Q: The target is the putative damage-inducible protein DinB from Paenibacillus: MNHIIRIFDHMYWANTKIVHSLQAIEGDIEKLLRLFAHVLSAEKVWLTRINGKDASMISIWPDDFSLEECENIVQENNAGFMHYFKQHTDADLLNVISYRNSKGEGFNTTVYDILTQVSLHGSYHRGQLAALLRKEGIEPINTDYITFVRQLDDVGTNE

The starting binder is an antibody Fv: VH: EVQLVESGGGLVQPGRSLRLSCAASGFDFIVYYMHWVRQVPGKGLEWVSGIDPLSTSTGYVKSVKGRFTISRDNAKNSLYLQMNSLRAEDTALYYCVKQPLPISVGNPFDSWGQGTLVTVSS VL: DIQMTQSPSTLSASVGDRVTITCRASQSVDDYLAWYQQKPGKAPKFLIYKASNLARGTPSRFSGSGDGTEFSLTISSLQPDDFATYYCLESYSLPYTFGQGTKVEIK

In silico complex, binder last:
């Protein structure tokens, strides 16, 4: 559990960095925003599924989110995942979630693999956001996991 | 080196307003939860208010809710506390405080400013 | 809101003494409890996090224990630098709540 929680602390940190980068852009951010909204919507879909709820009403590719809406969702998704981790144990990571994809195909996936997918999917698309920013002549903000680790506060040592 | 420098304190009459500022440096301000804590001279500590990195969630102690507003300007690495309708019991030294990463660990305040004194007296 | 009650309010002790300060929560705060040391005219200094872990720079004579509703801070052999006021703080849920403080004085 502790390793997965660390990965999701990185996800929140990385998504916060993306919001800050988008806030600094003067002009049209519609392509960047649509991709970022996809990242956040995918997080919400998987969070809804691991909580045993129906995600079929959630658009995976919303095309009209504002940056303010994305800001709220970054916080809401983080709160939702942190609440999930507080309510569950390491054994619960082995629980199998049954769901259907957008084509109606049924799948059975462990919570552990779902959480891993959420993290990897976010990192994949944040890489795409960085590429788009560079094409626009904007220096992309670094969201690598190792950069996050280097910024962690070491509030104590036992040795 | 983490530094938190408060300003904007002073002597004011009851019912008036003050705006406190906190200039942050030495850490990546935009990803941190930030808070205000106050201390009446010679007495204990009280958490006053807190704000998330994106300003989407704020919290207040009951005695200041509706009168105080916490805000931040991530471009200026600055935290603010707008204090309206000040009362004698708001007299305190006000500290700007940083909540450490990772947020999930839930450790409260690892870095404190020097404080700025607010005195509410007629 | 969670209420935090510290005891004693004041403690007189000599260098070399073992001292213990207690903190009680009105409801469980799990292990989300910190301890701070404050000297006159200075900001509080972070001593202990997660009930029992020493913060960076905290001398090994300090120790914390407890979970749920009852916590303690112990100084195994009091040093001259340890005469100060000590606060507990719960960080389980907003609003965060400090204990009222324990002043440790020279006997």
């Amino acid at each position: 559990m502790n390793h997965i929680i660390r990965i999701f602390d990185h996800m929140y940190w990385a998504n916060t960095k993306i919001v800050h980068s988008l806030q600094a852009i003067e002009g049209d951010i519609e392509k960047l925003l649509r991709l970022f909204a996809h990242v956040l919507s995918a997080e919400k879909v998987w969070l809804t599924r691991i909580n045993g709820k129906d995600a079929s009403m959630i658009s995976i590719w919303p095309d009209d989110f504002s940056l303010e809406e994305c800001e709220n969702i970054v916080q809401e998704n983080n709160a939702g995942f942190m609440h999930y981790f507080k309510q569950h144990t390491d054994a619960d990571l082995l629980n199998v979630i049954s769901y259907r994809n957008s084509k109606g195909e049924g799948f059975n996936t462990t919570v552990y693999d779902i959480l891993t997918q959420v993290s990897l999917h976010g990192s994949y698309h944040r890489g795409q956001l960085a590429a788009l920013l560079r094409k626009e002549g904007i220096e992309p903000i670094n969201t690598d996991y190792i950069t996050f680790v280097r910024q962690l506060d070491d509030v104590g040592t036992n040795e | 080196e983490v530094q938190l420098v408060e300003s904007g304190g002073g002597l004011v009459q009851p019912g008036r307003s003050l705006r406190l500022s906190c200039a942050a440096s030495g850490f990546d301000f935009i990803v941190y939860y930030m808070h205000w804590v106050r201390q009446v001279p010679g007495k204990g500590l009280e958490w006053v208010s807190g704000i998330d990195p994106l300003s989407t969630s704020t919290g207040y102690v009951k005695s200041v809710k509706g009168r105080f507003t916490i805000s931040r300007d991530n471009a200026k690495n600055s935290l603010y506390l707008q204090m309206n309708s000040l009362r004698a019991e708001d007299t305190a030294l006000y500290y700007c405080v940083k909540q450490p990463l990772p947020i999930s660990v839930g450790n409260p305040f690892d870095s404190w400013g020097q404080g700025t004194l607010v005195t509410v007296s007629s | 809101d969670i209420q935090m009650t510290q005891s004693p309010s004041t403690l007189s002790a000599s260098v070399g003494d073992r001292v213990t300060i207690t903190c009680r929560a009105s409801q469980s705060v799990d292990d989300y409890l910190a301890w701070y040391q404050q000297k006159p005219g200075k900001a509080p200094k972070f001593l202990i996090y997660k009930a029992s872990n020493l913060a960076r720079g905290t001398p090994s004579r300090f120790s914390g224990s407890g979970d749920g509703t009852e916590f303690s801070l112990t100084i195994s052999s009091l040093q001259p630098d340890d005469f100060a006021t000590y606060y507990c703080l719960e960080s389980y849920s907003l609003p965060y709540t400090f204990g009222q403080g324990t002043k440790v004085e020279i006997k």

How does it sit on the target?

A: Every structure and outcome here is predicted by computation, with no lab measurement. HC and LC mark the binder's heavy and light chains, each numbered sequentially rather than by an antibody scheme.

The first two heavy-chain loops lie against the target's helices, with HC Asp28 pairing with target Lys17 and HC Val31, Tyr33 and Pro53 covering target Tyr12 and Trp13. The third reaches target Asp9 and shares the target's tail, around Asp153 to Val155, with the light chain.

Q: What does HC Asp28Asn do to the strength of the complex?

A: It greatly weakens it in the prediction. HC Asp28 forms a salt bridge with target Lys17, and asparagine keeps the shape while dropping the charge. That suggests the charge matters, although the variant cannot be placed reliably enough to read its new contacts.

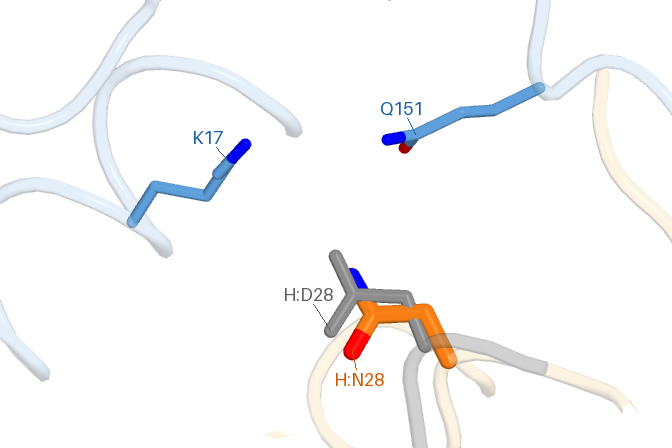
HC Asp28Asn is shown near target Lys17 and Gln151, with the old side chain gray, the new one orange and target residues blue. Throughout, dashed lines are the polar contacts of just the one model drawn; the discussion ignores those that don't recur across predictions.

Q: Does HC Ile30Tyr/Ser104Lys help or hurt?

A: Neither, as modelled. HC Tyr30 keeps the isoleucine's contact with target His20 and adds Lys17, while HC Lys104 trades serine's hydrogen bonds to target Asp9 for a salt bridge. Some packing on target Met82, Lys86 and Asp153 disappears, so gains and losses may cancel.

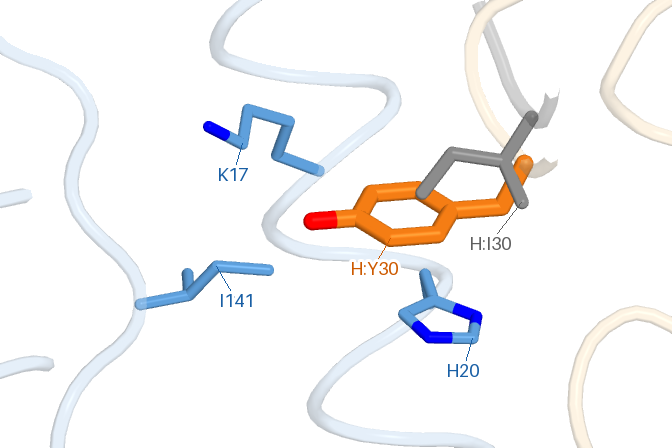
HC Ile30Tyr is shown with target Lys17, His20 and Ile141.

Q: With HC Asp110Ser, does the binder become less sticky toward the target?

A: Yes, it is predicted to be less sticky. HC Asp110 sits near target Asp153, so removing a like charge might seem helpful. But serine only grazes the tail, and HC Tyr32 and Leu101 each lose a hydrogen bond to that aspartate. The larger side chain may help hold its neighbors in place.

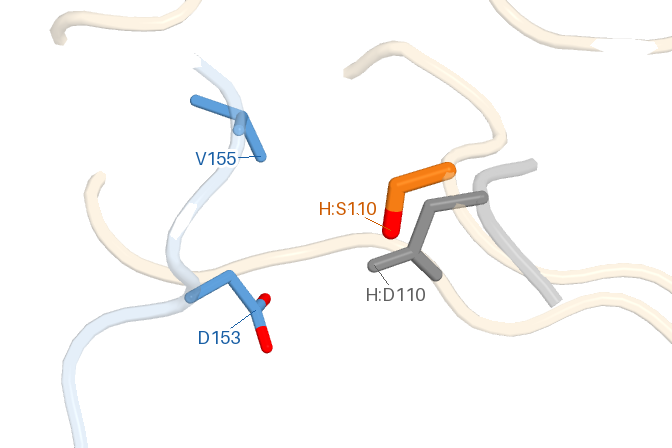
HC Asp110Ser is shown with target Asp153 and Val155.

Q: Tell me whether HC Leu101Ile/LC Tyr92Leu affects binding.

A: It seems to: predicted binding weakens sharply. In the baseline, HC Leu101 hydrogen-bonds through its backbone to target Asp153, and LC Tyr92 rests against target Lys86. The variant has no dependable structure, so contacts cannot explain the loss or assign it to either mutation.

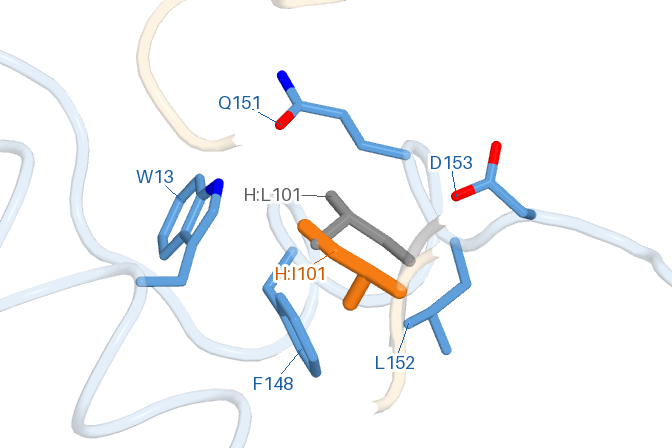
HC Leu101Ile is shown with target Trp13, Phe148, Gln151, Leu152 and Asp153.

Q: Does HC Tyr33Ile enhance binding?

A: No, it reduces predicted binding. The tyrosine lies against target Tyr12 and hydrogen-bonds to target Gln75, whereas isoleucine makes no lasting contact. This spot appears to suit a ring with reach and a polar tip, and isoleucine offers neither.

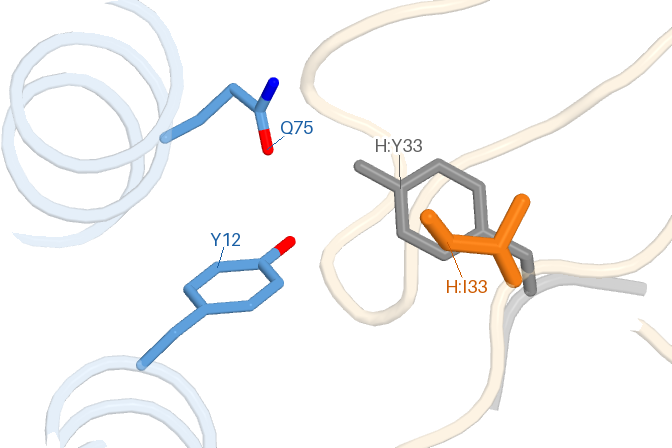
HC Tyr33Ile is shown with target Tyr12 and Gln75.

Q: What does LC Leu94Pro do to the strength of the complex?

A: Nothing notable is predicted. Neither residue holds a contact with the target from this spot in the third light-chain loop. A few heavy-chain contacts appear at target Gln75 and Asp9 without a clear benefit, and the starting design remains the baseline.

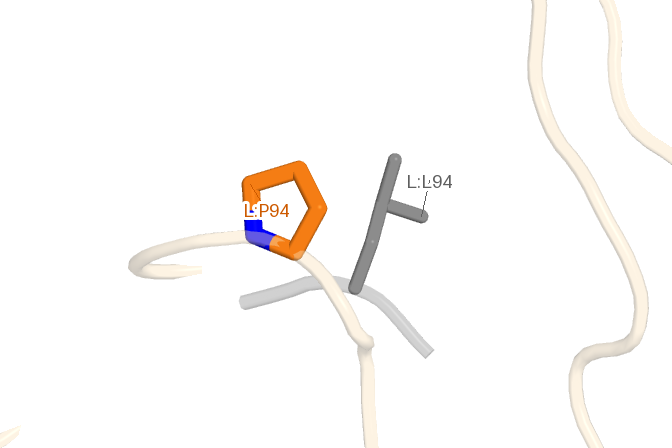
LC Leu94Pro is shown with no target residue close enough to draw.

Q: Does HC Leu101Val/Ser104Tyr help or hurt?

A: It hurts badly in the prediction. Both positions lie in the third heavy-chain loop, where the original residues hydrogen-bond to target Asp153 and Asp9, respectively. Branching near the backbone or a bulky ring could disturb that loop, but with no trustworthy placement the cause stays open.

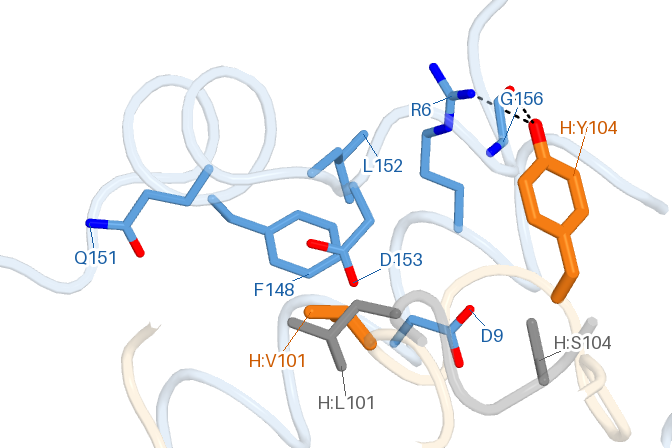
HC Leu101Val/Ser104Tyr is shown with target residues including Arg6, Asp9, Leu152 and Asp153.

Q: With HC Thr56Lys, does the binder become less sticky?

A: No, it is predicted to become stickier. Threonine, in the second heavy-chain loop, simply rests against target Glu71 and Asn72. Lysine keeps that packing, extends it to target Gln75, and adds a salt bridge to Glu71 and a hydrogen bond to Asn72. A long, positive side chain appears well matched to this acidic, polar patch. This variant becomes the baseline.

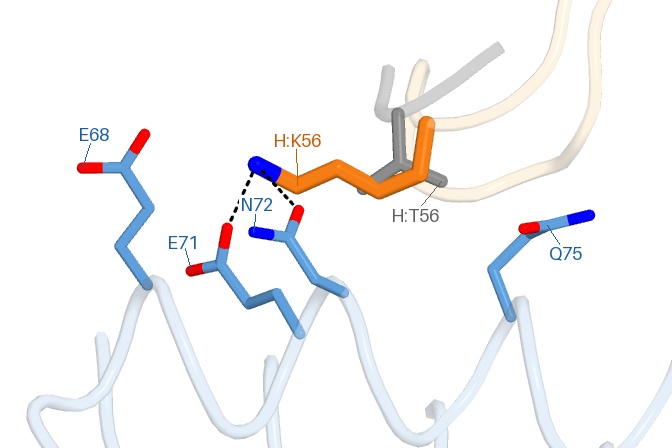
HC Thr56Lys is shown with target Glu68, Glu71, Asn72 and Gln75.

Q: Tell me whether HC Lys56Tyr affects binding.

A: It seems to: modelled binding becomes much weaker. Tyrosine still lies along the helix and finds a hydrogen bond to target Glu76, but it gives up the salt bridge to target Glu71 and the hydrogen bond to Asn72. The new contacts apparently cannot replace what lysine's charged tip provides.

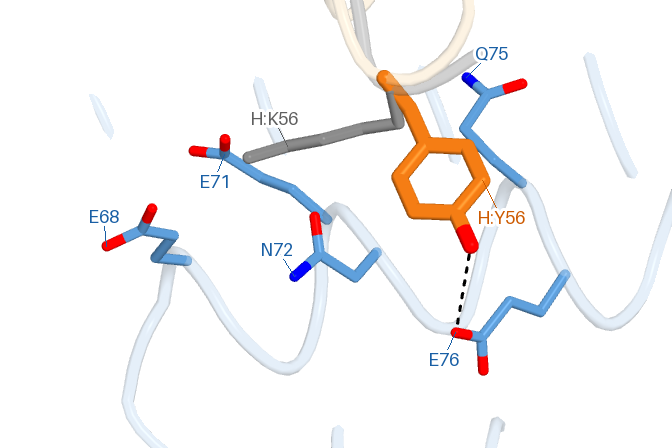
HC Lys56Tyr is shown with target Glu68, Glu71, Asn72, Gln75 and Glu76.

Q: Does HC Ile103Asn/LC Ala55Arg enhance binding?

A: Yes, it enhances predicted binding, though the contacts do not readily say why. HC Ile103 touches target Asp9 and Met82, with a backbone hydrogen bond to Asp9, while asparagine only skims Asp9 and Tyr12. LC position 55 brushes the tail both before and after, and HC Asn107 gains packing against target Val155. Both mutations enter the baseline, with neither individually credited.

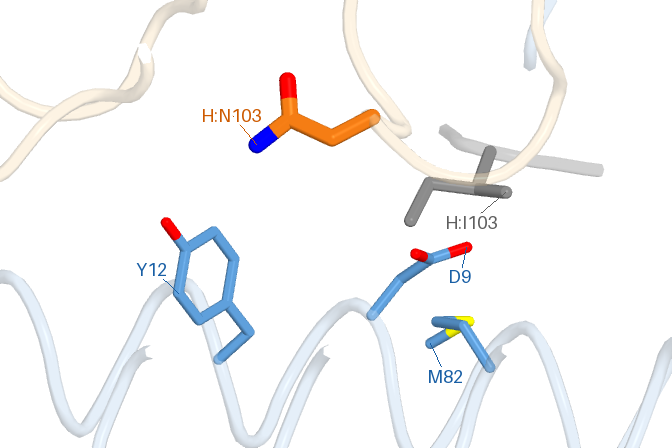
HC Ile103Asn is shown with target Asp9, Tyr12 and Met82.

Q: What does HC Leu101Ile/Pro102Ala do to the strength of the complex?

A: It strengthens it in the prediction, and the binder shifts position. HC Leu101 lies against target Gln151 and Leu152 and bonds to Asp153, whereas isoleucine settles on target Asp9, Tyr12 and Trp13. HC Ala102 largely gives up proline's contact with target Asp9 and Leu152, and HC Asn103 gains hydrogen bonds to Asp9.

Removing proline's rigid ring may let the loop refit against the helix. The same isoleucine fares poorly alongside LC Tyr92Leu, so its effect may depend on context. This pair is carried forward.

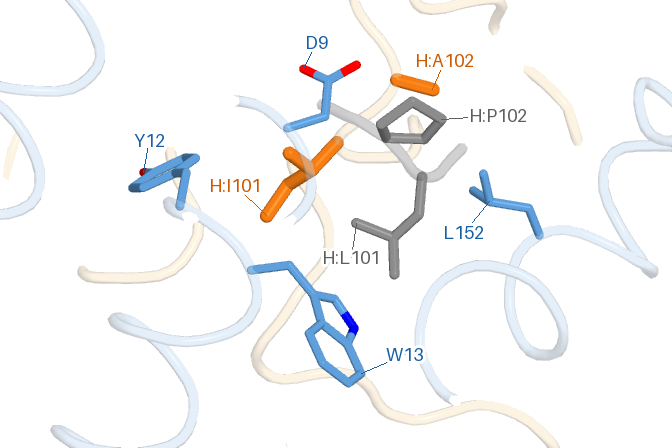
HC Leu101Ile/Pro102Ala is shown with target Asp9, Tyr12, Trp13 and Leu152, the old binder overlaid on the new pose.

Q: Does HC Ser57Asn/LC Asp30Gly help or hurt?

A: Neither, by the prediction. Asparagine leans on target Gln75 just as serine does, and glycine gives up only a glancing contact with target Lys86. A hydrogen bond from HC Asp52 to target Tyr12 also goes, at no evident cost. The baseline stays.

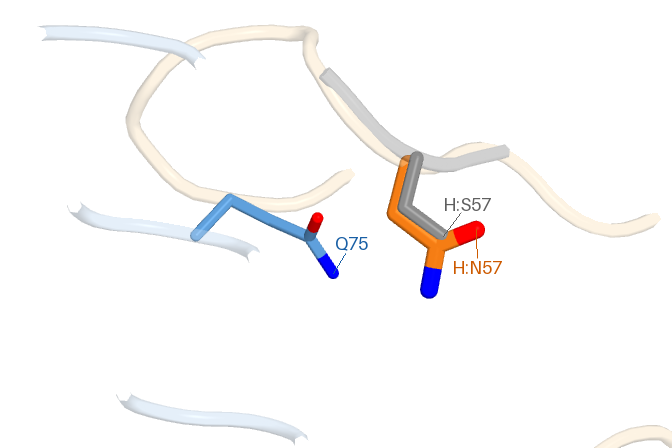
HC Ser57Asn is shown with target Gln75.

Q: With HC Lys56Met/Lys98His, does the binder become less sticky?

A: Yes, it is expected to be less sticky. Methionine preserves lysine's packing but loses the salt bridge to target Glu71 and the hydrogen bond to Asn72. HC Lys98 pairs with target Asp154 in the current baseline, and histidine loses touch with the target. The missing charge pairs plausibly explain the decline, though their shares cannot be separated.

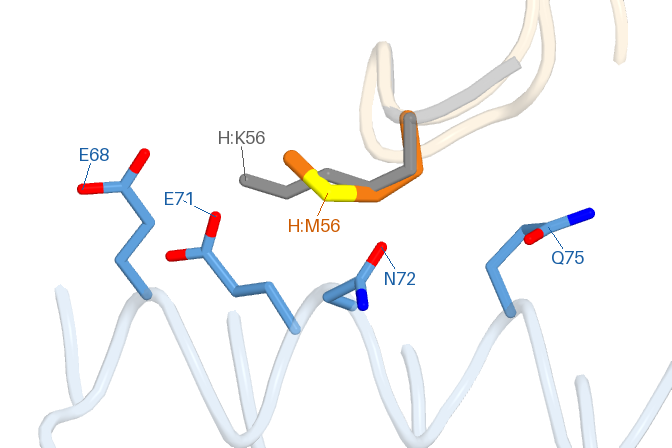
HC Lys56Met is shown with target Glu68, Glu71, Asn72 and Gln75.

Q: Tell me whether HC Asp110Asn affects binding.

A: It doesn't appear to in the prediction, so aspartate stays. Asparagine removes the like charge, now near target Asp154, while still resting on Val155. Taken with the serine variant on an earlier baseline, this suggests that size and shape matter more here than charge.

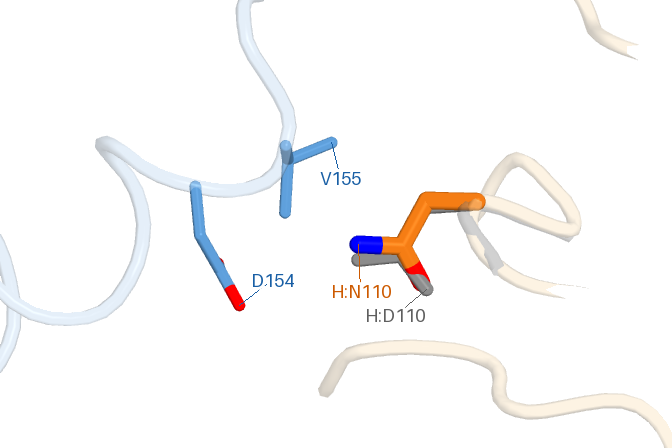
HC Asp110Asn is shown with target Asp154 and Val155.

Q: Does HC Ala102Pro/LC Arg56Tyr enhance binding?

A: No, it greatly reduces predicted binding. Proline regains its contacts with target Asp9 and Leu152, and older heavy-chain contacts with Asp153 return, but HC Ile101 comes off target Asp9 and Tyr12. Meanwhile, LC Tyr56 rests on target Thr157 in place of arginine's salt bridge to Asp153 and hydrogen bonds to the tail's backbone. Either change could contribute.

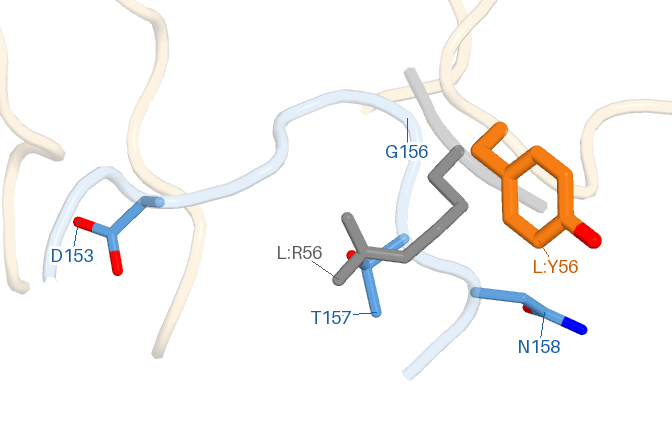
LC Arg56Tyr is shown with target Asp153, Gly156, Thr157 and Asn158.

Q: What does HC Ser104Asp/LC Arg55Ser do to the strength of the complex?

A: It weakens it severely, as modelled. HC Ser104 hydrogen-bonds to target Asp9, and aspartate puts a negative charge beside that acid, despite gaining a salt bridge to target Arg6. LC Arg55 by now bonds to the backbone of target Asp154 and Val155, while serine hardly reaches the tail. HC Ile101 again loses packing. Repulsion and a looser hold on the tail are both plausible causes.

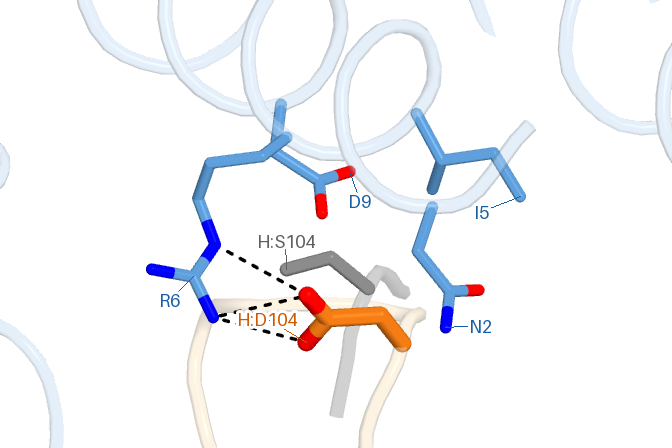
HC Ser104Asp is shown with target Asn2, Ile5, Arg6 and Asp9.

Q: Does LC Arg56His help or hurt?

A: Neither, according to the prediction, and arginine is kept. Histidine loses the bonds to target Asp153 and Gly156 and merely brushes Glu159, so those interactions seem dispensable. That hints that the drop with HC Ala102Pro/LC Arg56Tyr comes from the proline, or from tyrosine itself, more than from losing arginine.

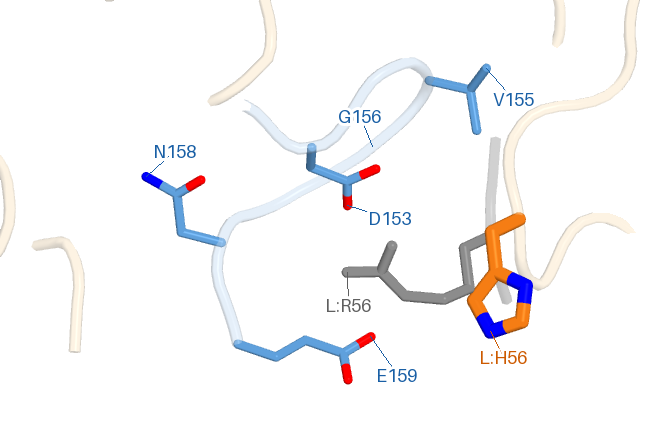
LC Arg56His is shown with target Asp153, Val155, Gly156, Asn158 and Glu159.

Q: Which design comes out best overall?

A: The one carrying HC Thr56Lys/Leu101Ile/Pro102Ala/Ile103Asn and LC Ala55Arg. It is predicted to bind far better than the start, with a confidently modelled interface.

Its sequence is: VH: EVQLVESGGGLVQPGRSLRLSCAASGFDFIVYYMHWVRQVPGKGLEWVSGIDPLSKSTGYVKSVKGRFTISRDNAKNSLYLQMNSLRAEDTALYYCVKQPIANSVGNPFDSWGQGTLVTVSS VL: DIQMTQSPSTLSASVGDRVTITCRASQSVDDYLAWYQQKPGKAPKFLIYKASNLRRGTPSRFSGSGDGTEFSLTISSLQPDDFATYYCLESYSLPYTFGQGTKVEIK

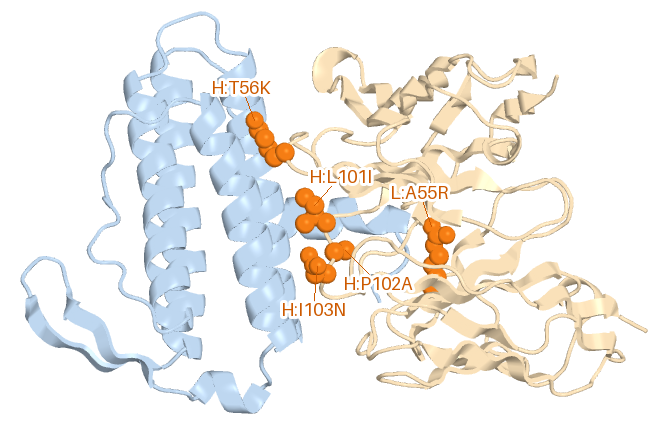
The whole final complex is shown with the target pale blue, the binder pale orange and side chains that differ from the start as orange spheres.

Q: What does this target want from a binder?

A: The predictions favor complementary charges on the helices: an acid at HC 28 facing target Lys17, and a long, positive side chain at HC 56 facing target Glu71. They also favor tyrosine at HC 33 against target Tyr12. Single mutations support all three.

In the third heavy-chain loop, they favor hydrophobic HC Ile101 against target Tyr12 and Trp13, small HC Ala102 beside it, and neutral hydrogen-bonding residues at HC 103 and 104 around target Asp9. At the acidic tail, they favor positive HC Lys98 and LC Arg55. These preferences come from paired mutations, so each is less certain individually.

The predictions argue against removing the charge at HC 28 or 56, losing the ring at HC 33 and shrinking HC 110 to serine. More tentatively, they disfavor an acid at HC 104 and a return to proline at HC 102 beside HC Ile101.